# Designing a Minibinder Against an Arc Family Protein

The target was an Arc family DNA-binding protein from Acinetobacter, or possibly one domain of it.

Target sequence: MSDEVQFNLRIPAELKLRIAEVAKTNSRSINAEAQLRLEQSFENTKSYSEEEFEKAVNTFLEGFFTASVQACQMSIDQLHAQHGDNLIGDQKLYLEATKLMQSQYKRYLDKLPMFKKKPT

The site was mostly helical, with aromatic and aliphatic side chains lying among polar and charged ones. The binder had 63 residues, arranged as two helices joined by a loop.

Starting binder: MSKKEIIEILEKIFELATKEIKILKKAEPKGAISKDTLEQLKKIPEELDEVVDKLFDILEERS

Predicted structure:
């Protein structure tokens, strides 16, 4: 008795073409390519890919929030260069708004999960 | 927690952050905003906090 069995599927023609193209690129049969992908669907490979995706999200957020803090600081510095220390009325409101935004992004940087120690 | 859900949250974060930046950038030449504009701006951080906290909860779940 063989350990292998025949497994018949009906799939969209476009999917068969995609599998055939990848199999050719990888120098193996369509059957070997399909089997590999089915095996991978049951393995931790998807979990690893998800971890890399989430890590990339963290890296992007860190860069985005850092740039936002820097932009706010540039606006604060420019405000003081334009008006000195004597801010009045709507200028004080602008400073308040800018500092609110800056502190918001600083909080997000402090809370970003990638700064936390890995649990043991 | 699907990649689709995370991407949608990121898009919302970018949308809200862009609104904040545009308000400040429009006001930057004068270095001034009205009280009404400040009150409108304050609604954005409140919404952004909720969306960011949701994203961080998702990311922490996977720690």
């Amino acid at each position: 008795m063989s350990d292998e069995v025949q497994f018949n599927l009906r799939i969209p023609a476009e999917l068969k073409l995609r599998i055939a193209e990848v199999a050719k690129t990888n120098s193996r049969s369509i059957n070997a390519e399909a089997q590999l992908r089915l095996e991978q669907s049951f393995e931790n490979t998807k979990s690893y890919s998800e971890e890399e995706f989430e890590k990339a999200v963290n890296t992007f957020l860190e860069g985005f929030f850092t740039a936002s803090v820097q932009a706010c600081q540039m606006s604060i510095d420019q405000l003081h260069a334009q008006h000195g220390d004597n801010l009045i009325g709507d200028q004080k409101l602008y400073l308040e708004a800018t500092k609110l935004m800056q502190s918001q992004y600083k909080r997000y940087l402090d809370k970003l999960p990638m700064f936390k120690k890995k649990p043991t | 927690m699907s990649k689709k859900e995370i991407i949608e949250i990121l898009e919302k974060i970018f949308e809200l952050a862009t609104k904040e930046i545009k308000i400040l950038k429009k006001a930057e030449p004068k270095g001034a905003i009205s009280k009404d504009t400040l009150e409108q701006l304050k609604k954005i951080p409140e919404e952004l906090d909720e969306v960011v906290d949701k994203l961080f909860d998702i990311l922490e779940e996977r720690s």

All structures and binding effects described here were predicted by computation, not measured in experiments. Each mutant was built from and compared with the template, meaning the best design at that point. Mutations always refer to the binder.

## 1. Leu10→Val and Gly31→Asp

With Leu10→Val and Gly31→Asp, the modelled interaction got weaker. In the first helix, Leu10 had rested against the target's Val57 and Leu61, whereas the shorter valine met Phe60 instead. Asp31 found no lasting partner, and neighbouring Ile33 lost its backbone hydrogen bond to the target's Asp90. Either mutation could have been responsible.

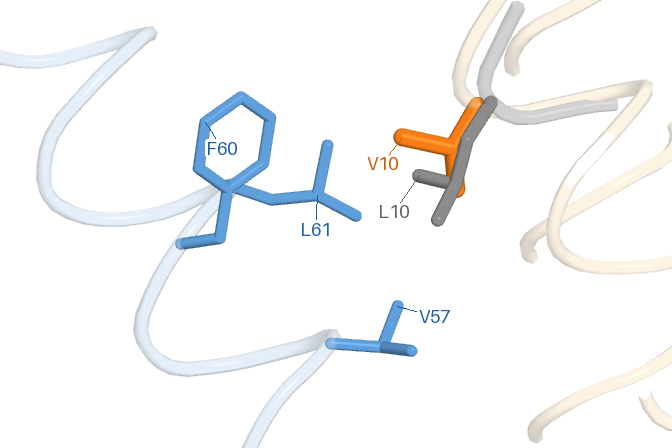
Leu10→Val near the target's Val57, Phe60 and Leu61, with the old side chain gray, the new one orange and target residues blue. Each close-up shows one of several predicted models, with close polar atoms joined by dashes; the text goes by what most predictions agree on, which may be fewer bonds.

## 2. Leu24→Ile

Leu24→Ile made the modelled interaction stronger. Like leucine, this first-helix isoleucine touched the target's Tyr94 and Met101, but it added Ala97 and a hydrogen bond from its backbone to Tyr94. The backbones of binder Glu28 and Pro29 also bonded to the target's Gln82. Branching closer to the backbone probably seated this end of the helix better. The mutant became the template.

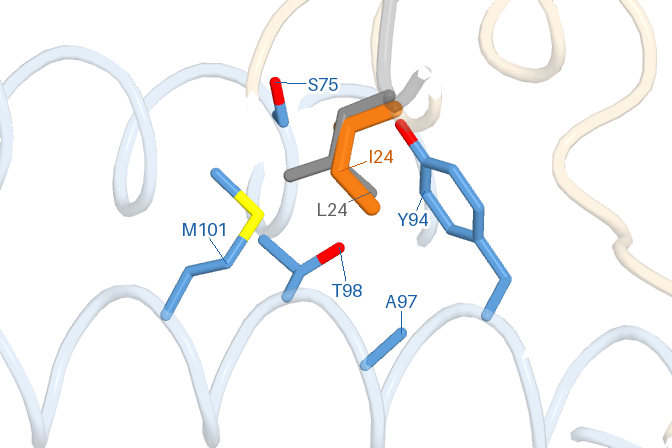
Leu24→Ile among the target's Tyr94, Ala97, Thr98 and Met101.

## 3. Ile24→Leu and Pro29→Ala

Combining Ile24→Leu with Pro29→Ala left the modelled interaction much weaker. Leucine kept the target's Tyr94 but traded Ala97 and Met101 for Thr98. Binder positions 28 and 29 both lost their bonds to the target's Gln82. Proline's rigid ring may have shaped the helix end, although its effect was not isolated.

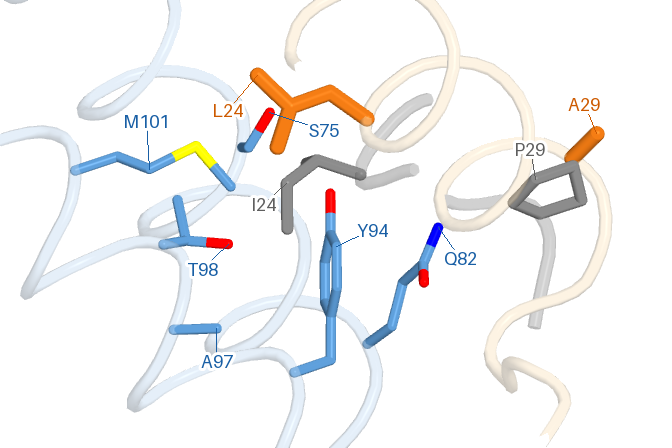
Ile24→Leu and Pro29→Ala with the target's Gln82, Tyr94 and Met101.

## 4. Ile33→His and Leu38→Tyr

The pair Ile33→His and Leu38→Tyr greatly weakened the modelled interaction. In the loop, Ile33 had lain against the target's Leu93 and Tyr94 and bonded to the backbone of Asp90; histidine held none of these. In the second helix, Tyr38 kept the target's Leu93 but lost Ala97. This patch seemed to prefer aliphatic side chains to polar rings.

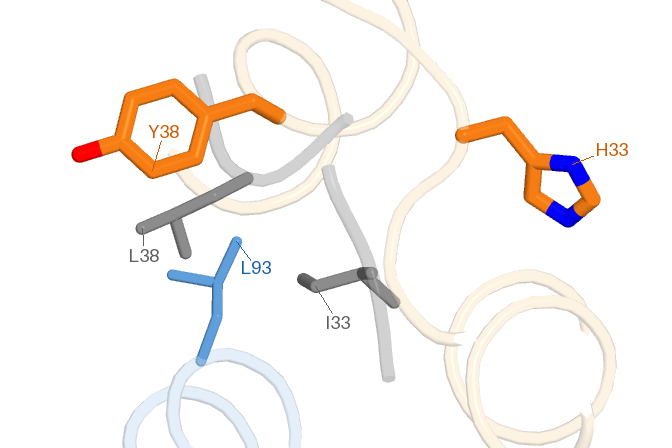
Ile33→His and Leu38→Tyr near the target's Leu93, with the old binder overlaid on the new pose.

## 5. Ile24→Val and Gly31→Tyr

After Ile24→Val and Gly31→Tyr, the modelled interaction was far weaker. The smaller valine lost the target's Ala97 and the hydrogen bond to Tyr94. Where glycine had only grazed the surface, Tyr31 reached the target's Leu79, His83, Gln91 and Tyr94 and bonded to Gln82. However, binder residues 28 and 29 let go of Gln82, so the new contacts came at the expense of old ones.

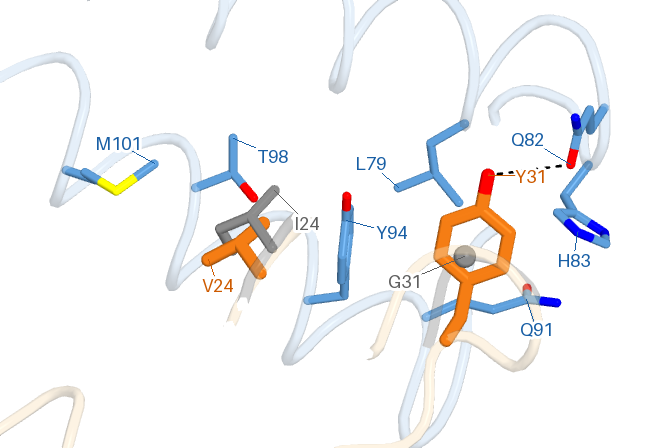
Gly31→Tyr and Ile24→Val with the target's Leu79, Gln82, His83, Tyr94 and Met101.

## 6. Lys3→Ile and Gln40→Ala

Lys3→Ile and Gln40→Ala left the modelled interaction essentially unchanged. Near the binder's N-terminus, isoleucine leaned on the target's Phe53 as lysine had, suggesting that either hydrocarbon chain would serve. Position 40 had no persistent partner before or after. The template was retained.

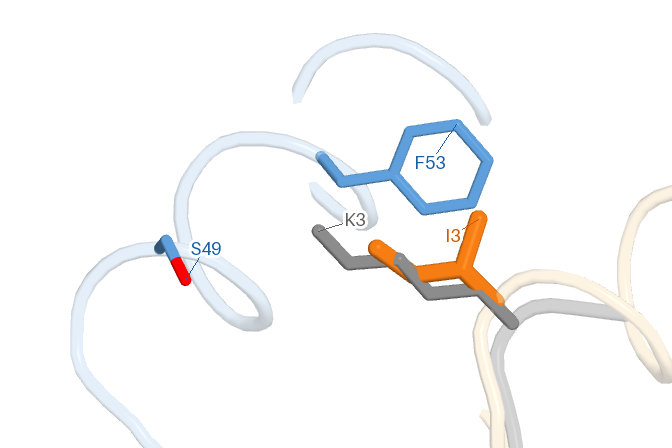
Lys3→Ile beside the target's Ser49 and Phe53.

## 7. Leu10→Phe and Glu20→Arg

The modelled interaction became much weaker with Leu10→Phe and Glu20→Arg. Phenylalanine kept the target's Val57 and Leu61 and added Phe60. Midway along the first helix, Glu20 had hydrogen-bonded to the target's Tyr105, while arginine retained only the contact with Met101. Losing a carboxylate that could accept a bond from the tyrosine hydroxyl was a plausible cause.

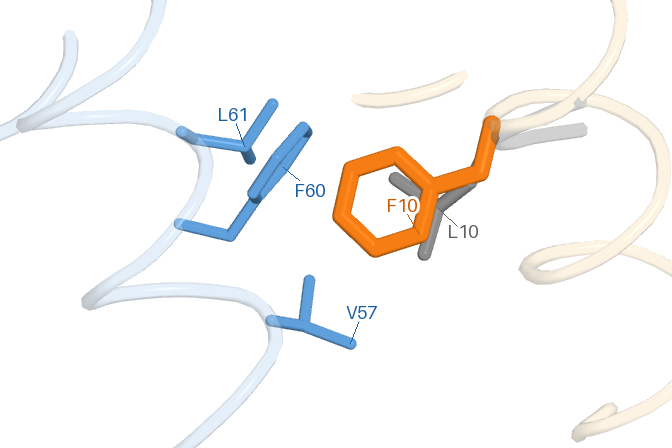
Leu10→Phe against the target's Val57, Phe60 and Leu61.

## 8. Ala17→Met and Glu20→His

Ala17→Met together with Glu20→His gave a far weaker modelled interaction. Methionine added the target's Phe65 to alanine's partners, Phe64 and Tyr105, but His20 made no hydrogen bond to Tyr105. The binder also settled in a different position, and its Glu28 left the target's Gln78 and Gln82. Added bulk, the missing bond or both may have displaced it.

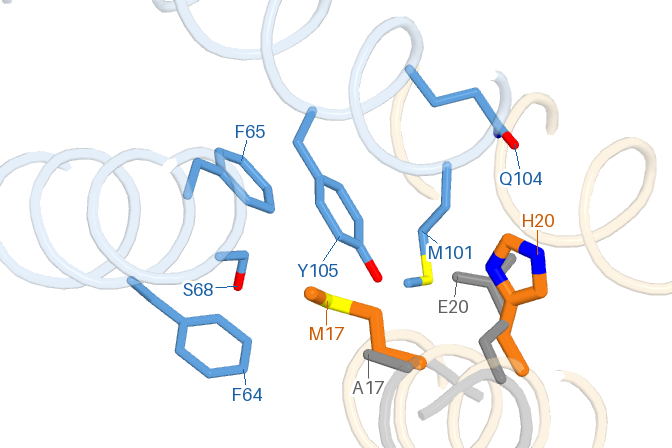
Ala17→Met and Glu20→His near the target's Phe64, Phe65, Met101 and Tyr105.

## 9. Asp49→Phe and Arg62→Asp

With Asp49→Phe and Arg62→Asp in the second helix, the modelled interaction weakened sharply, and the binder could not be placed reliably. Asp49 had formed a salt bridge with the target's Arg107 and hydrogen-bonded to Tyr108. Arg62 had paired with the target's Glu50 and Glu54. One mutation removed a complementary charge and the other reversed one, so both were suspects.

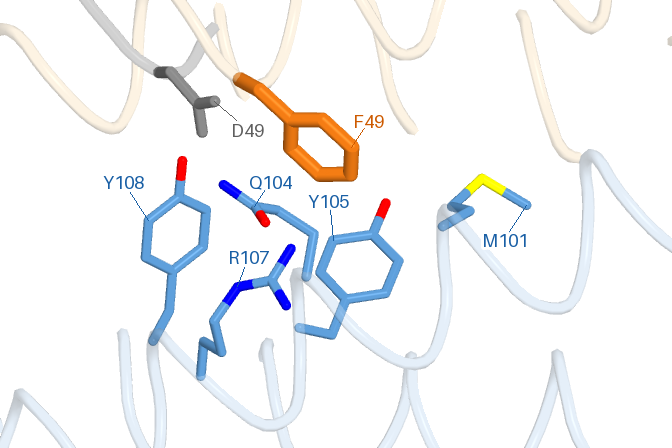
Asp49→Phe near the target's Gln104, Arg107 and Tyr108.

## 10. Ala17→Leu and Ile24→Leu

Under Ala17→Leu and Ile24→Leu, the modelled interaction stayed about the same. Leu17 kept the target's Phe64 and Tyr105, while Leu24 lost Ala97 and the bond to Tyr94. Binder Glu20 lost its hydrogen bond too, but Phe14 gained the target's Phe60 and Leu61. Extra hydrophobic contact may have offset the losses. The template kept Ala17 and Ile24.

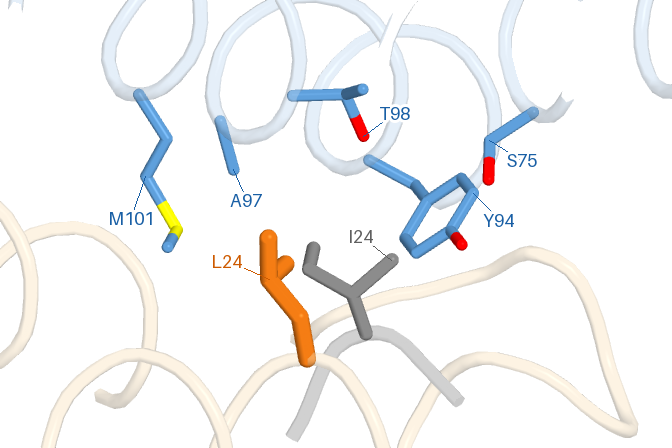
Ile24→Leu among the target's Tyr94, Ala97 and Met101.

## 11. Pro45→Glu and Val52→Ile

Pro45→Glu and Val52→Ile made no appreciable difference to the modelled interaction. In the second helix, Glu45 preserved the backbone bond to the target's Gln104 and added one to the backbone of Met101. Ile52 reached the target's Phe65 as well as Tyr108. Small losses nearby, including binder Leu41's contact with the target's Met101, perhaps cancelled these gains. Neither mutation was kept.

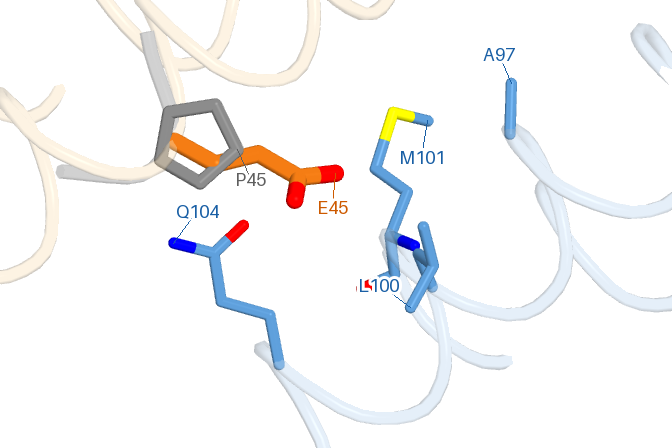
Pro45→Glu beside the target's Leu100, Met101 and Gln104.

## 12. Glu20→Ala and Ile24→Leu

A much weaker modelled interaction followed Glu20→Ala and Ile24→Leu. Alanine still touched the target's Met101 but could not hydrogen-bond to Tyr105, and Leu24 lost Met101 and its bond to Tyr94. With a small side chain at position 20, crowding was an unlikely explanation, although the leucine could have shared the cost.

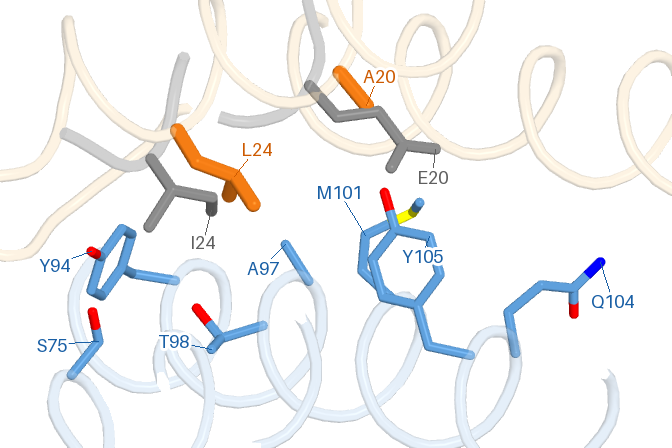
Ile24→Leu and Glu20→Ala with the target's Tyr94, Met101 and Tyr105.

## 13. Lys35→Arg

The modelled interaction held steady after Lys35→Arg. Early in the second helix, lysine had only brushed the target's Leu93, and arginine lay against it more fully. The swap preserved the charge and formed no salt bridge, which may explain its lack of effect. Lysine stayed.

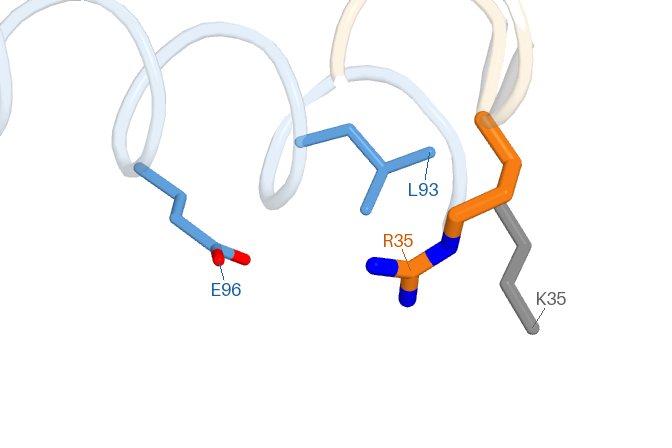
Lys35→Arg near the target's Leu93 and Glu96.

## 14. Arg62→Met

Arg62→Met left the modelled interaction about level with the template's. Methionine still touched the target's Glu54 but gave up the salt bridges to Glu50 and Glu54. These bridges seemed dispensable, perhaps because water competes well at an exposed helix end. That cast more suspicion on Asp49→Phe in mutant 9, though Asp62 might still have repelled the glutamates. Arginine was retained.

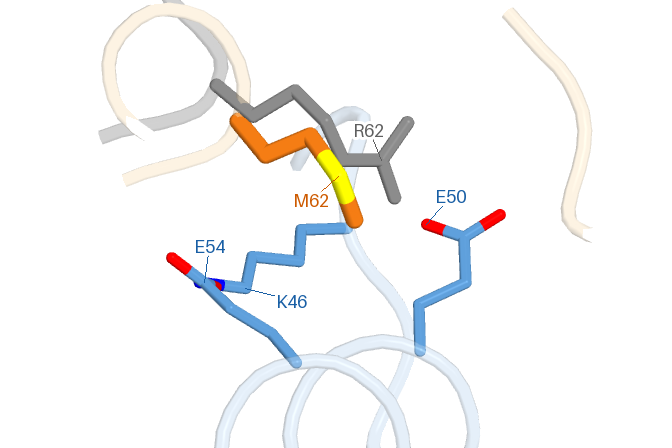
Arg62→Met near the target's Lys46, Glu50 and Glu54.

## 15. Leu48→Tyr

Leu48→Tyr weakened the modelled interaction. Both residues touched the target's Gln104, Tyr105 and Tyr108 from the second helix. The changes appeared in the first helix, where Leu10, Phe14 and Ala17 lost the target's Leu61, Phe64 and Tyr105, respectively, despite some gains nearby. The larger ring may have nudged that helix aside.

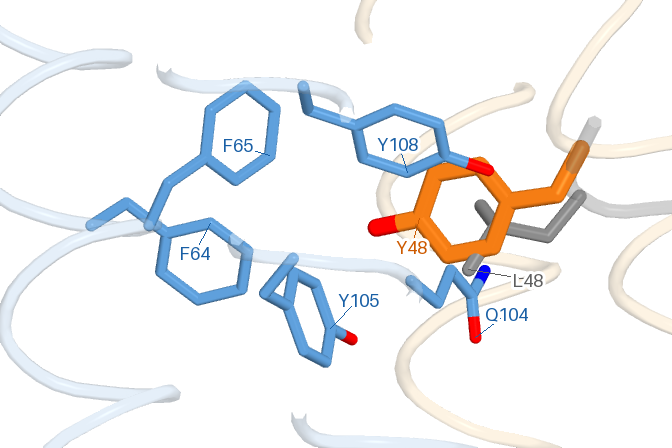
Leu48→Tyr among the target's Gln104, Tyr105 and Tyr108.

## 16. Ile24→His

With Ile24→His, the modelled interaction got much weaker. Histidine gained a hydrogen bond to the target's Thr98 but lost Ala97 and the bond to Tyr94. The backbones of binder Pro29 and Lys30 also released the target's Gln82 and His83. A flat, polar ring apparently fitted this largely hydrophobic pocket poorly.

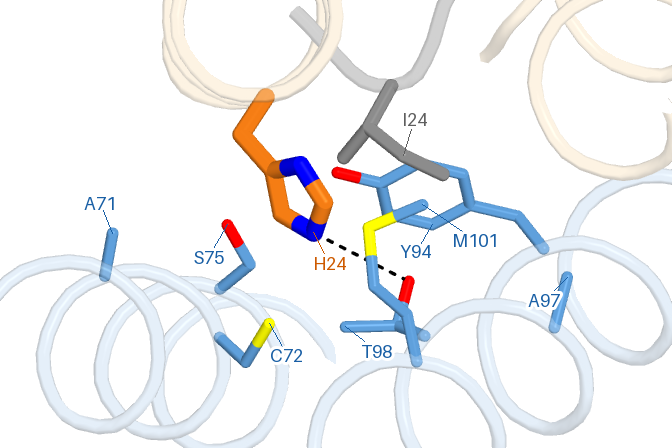
Ile24→His among the target's Tyr94, Ala97, Thr98 and Met101.

## 17. Glu28→Lys

The charge reversal Glu28→Lys made the modelled interaction far weaker. Glutamate had touched the target's Gln78 and bonded through its backbone to Gln82, whereas lysine merely skimmed Tyr94. Binder residues 29, 30 and 33 lost their backbone bonds as well. Glu28 seemed to steady this whole segment, but it had no salt bridge to the target, so the contacts did not explain why.

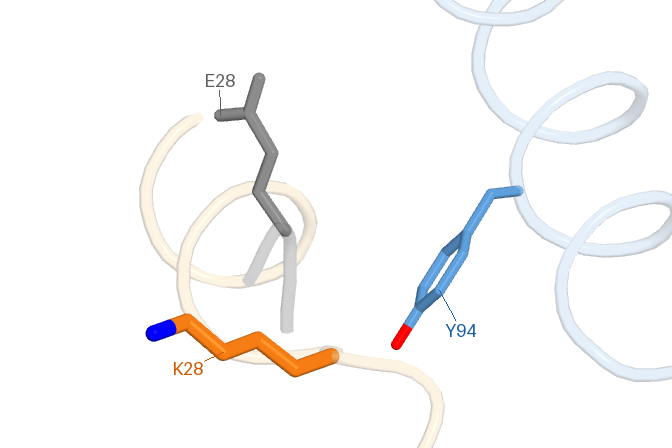
Glu28→Lys near the target's Tyr94, with the old binder overlaid on the new pose.

## 18. Glu20→Phe

Glu20→Phe severely weakened the modelled interaction, and no dependable binding arrangement emerged. This mutation alone replaced the hydrogen-bonding partner of the target's Tyr105 with a bulky nonpolar ring. Together with the arginine, histidine and alanine mutants, it suggested that glutamate's combination of reach and polarity mattered here.

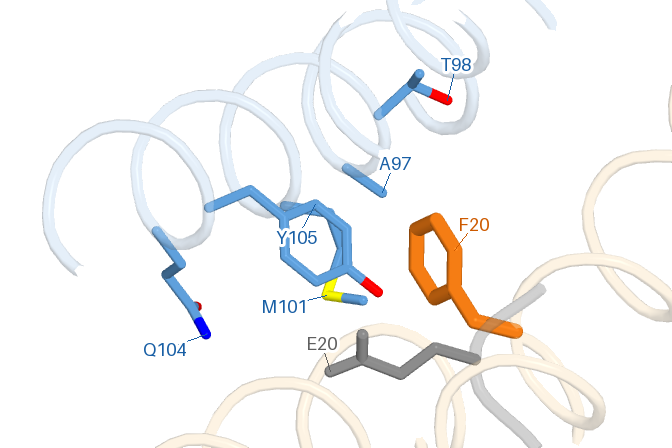
Glu20→Phe near the target's Met101, Gln104 and Tyr105.

## 19. Pro45→Ser and Phe56→Tyr

With Pro45→Ser and Phe56→Tyr, the modelled interaction got stronger. Serine kept the backbone bond to the target's Gln104 and added another through its hydroxyl. Late in the second helix, tyrosine retained the target's Tyr108, Lys111 and Leu112, gained Pro113 and hydrogen-bonded to the backbone of Tyr108. Each new hydroxyl found a partner, so the credit could not be divided. Both mutations were carried forward.

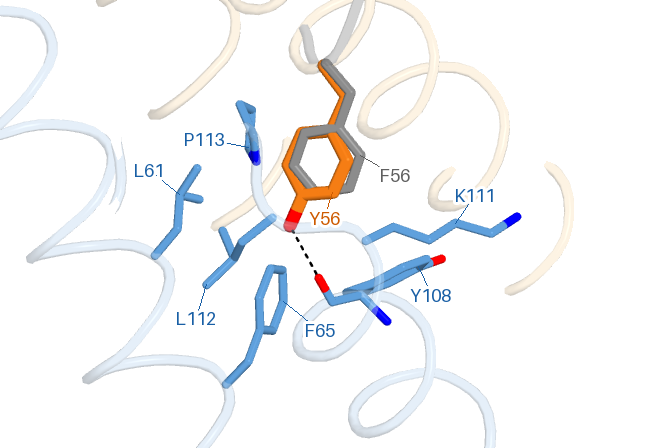
Phe56→Tyr with the target's Tyr108, Lys111, Leu112 and Pro113.

## The final design and what the target favored

Mutant 19 was the best design overall, carrying Leu24→Ile, Pro45→Ser and Phe56→Tyr. Its modelled interaction was much stronger than the starting binder's, and its interface was predicted with confidence.

Final binder: MSKKEIIEILEKIFELATKEIKIIKKAEPKGAISKDTLEQLKKISEELDEVVDKLYDILEERS

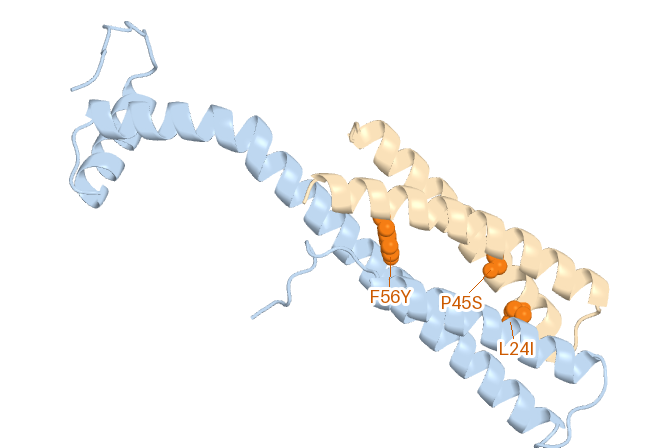
The final complex, with the target pale blue, the binder pale orange and side chains that differ from the start shown as orange spheres.

The predictions favored a hydrophobic interface with a few well-placed polar groups. Binder Leu10 and Phe14 covered the target's surface from Val57 to Phe64. Position 24 did best with isoleucine against the target's Tyr94 and Met101, and position 48 preferred leucine to tyrosine. Aliphatic Ile33 and Leu38 also appeared worth preserving.

Among polar positions, the predictions favored binder Glu20 facing the target's Tyr105, Glu28 near Gln78 and Gln82, and probably Asp49 facing Arg107 and Tyr108. The hydroxyl-bearing binder residues Ser45 and Tyr56 were favored as a pair. Positions 3, 35, 40 and 62 tolerated some change without predicted benefit.

The changes to avoid, on these predictions, were replacing binder Glu20, reversing the charge at 28, and putting histidine at 24 or tyrosine at 48. Loosening the backbone hydrogen bonds between binder residues 28 to 33 and the target also usually accompanied a weaker modelled interaction, even when a new side chain made contacts of its own.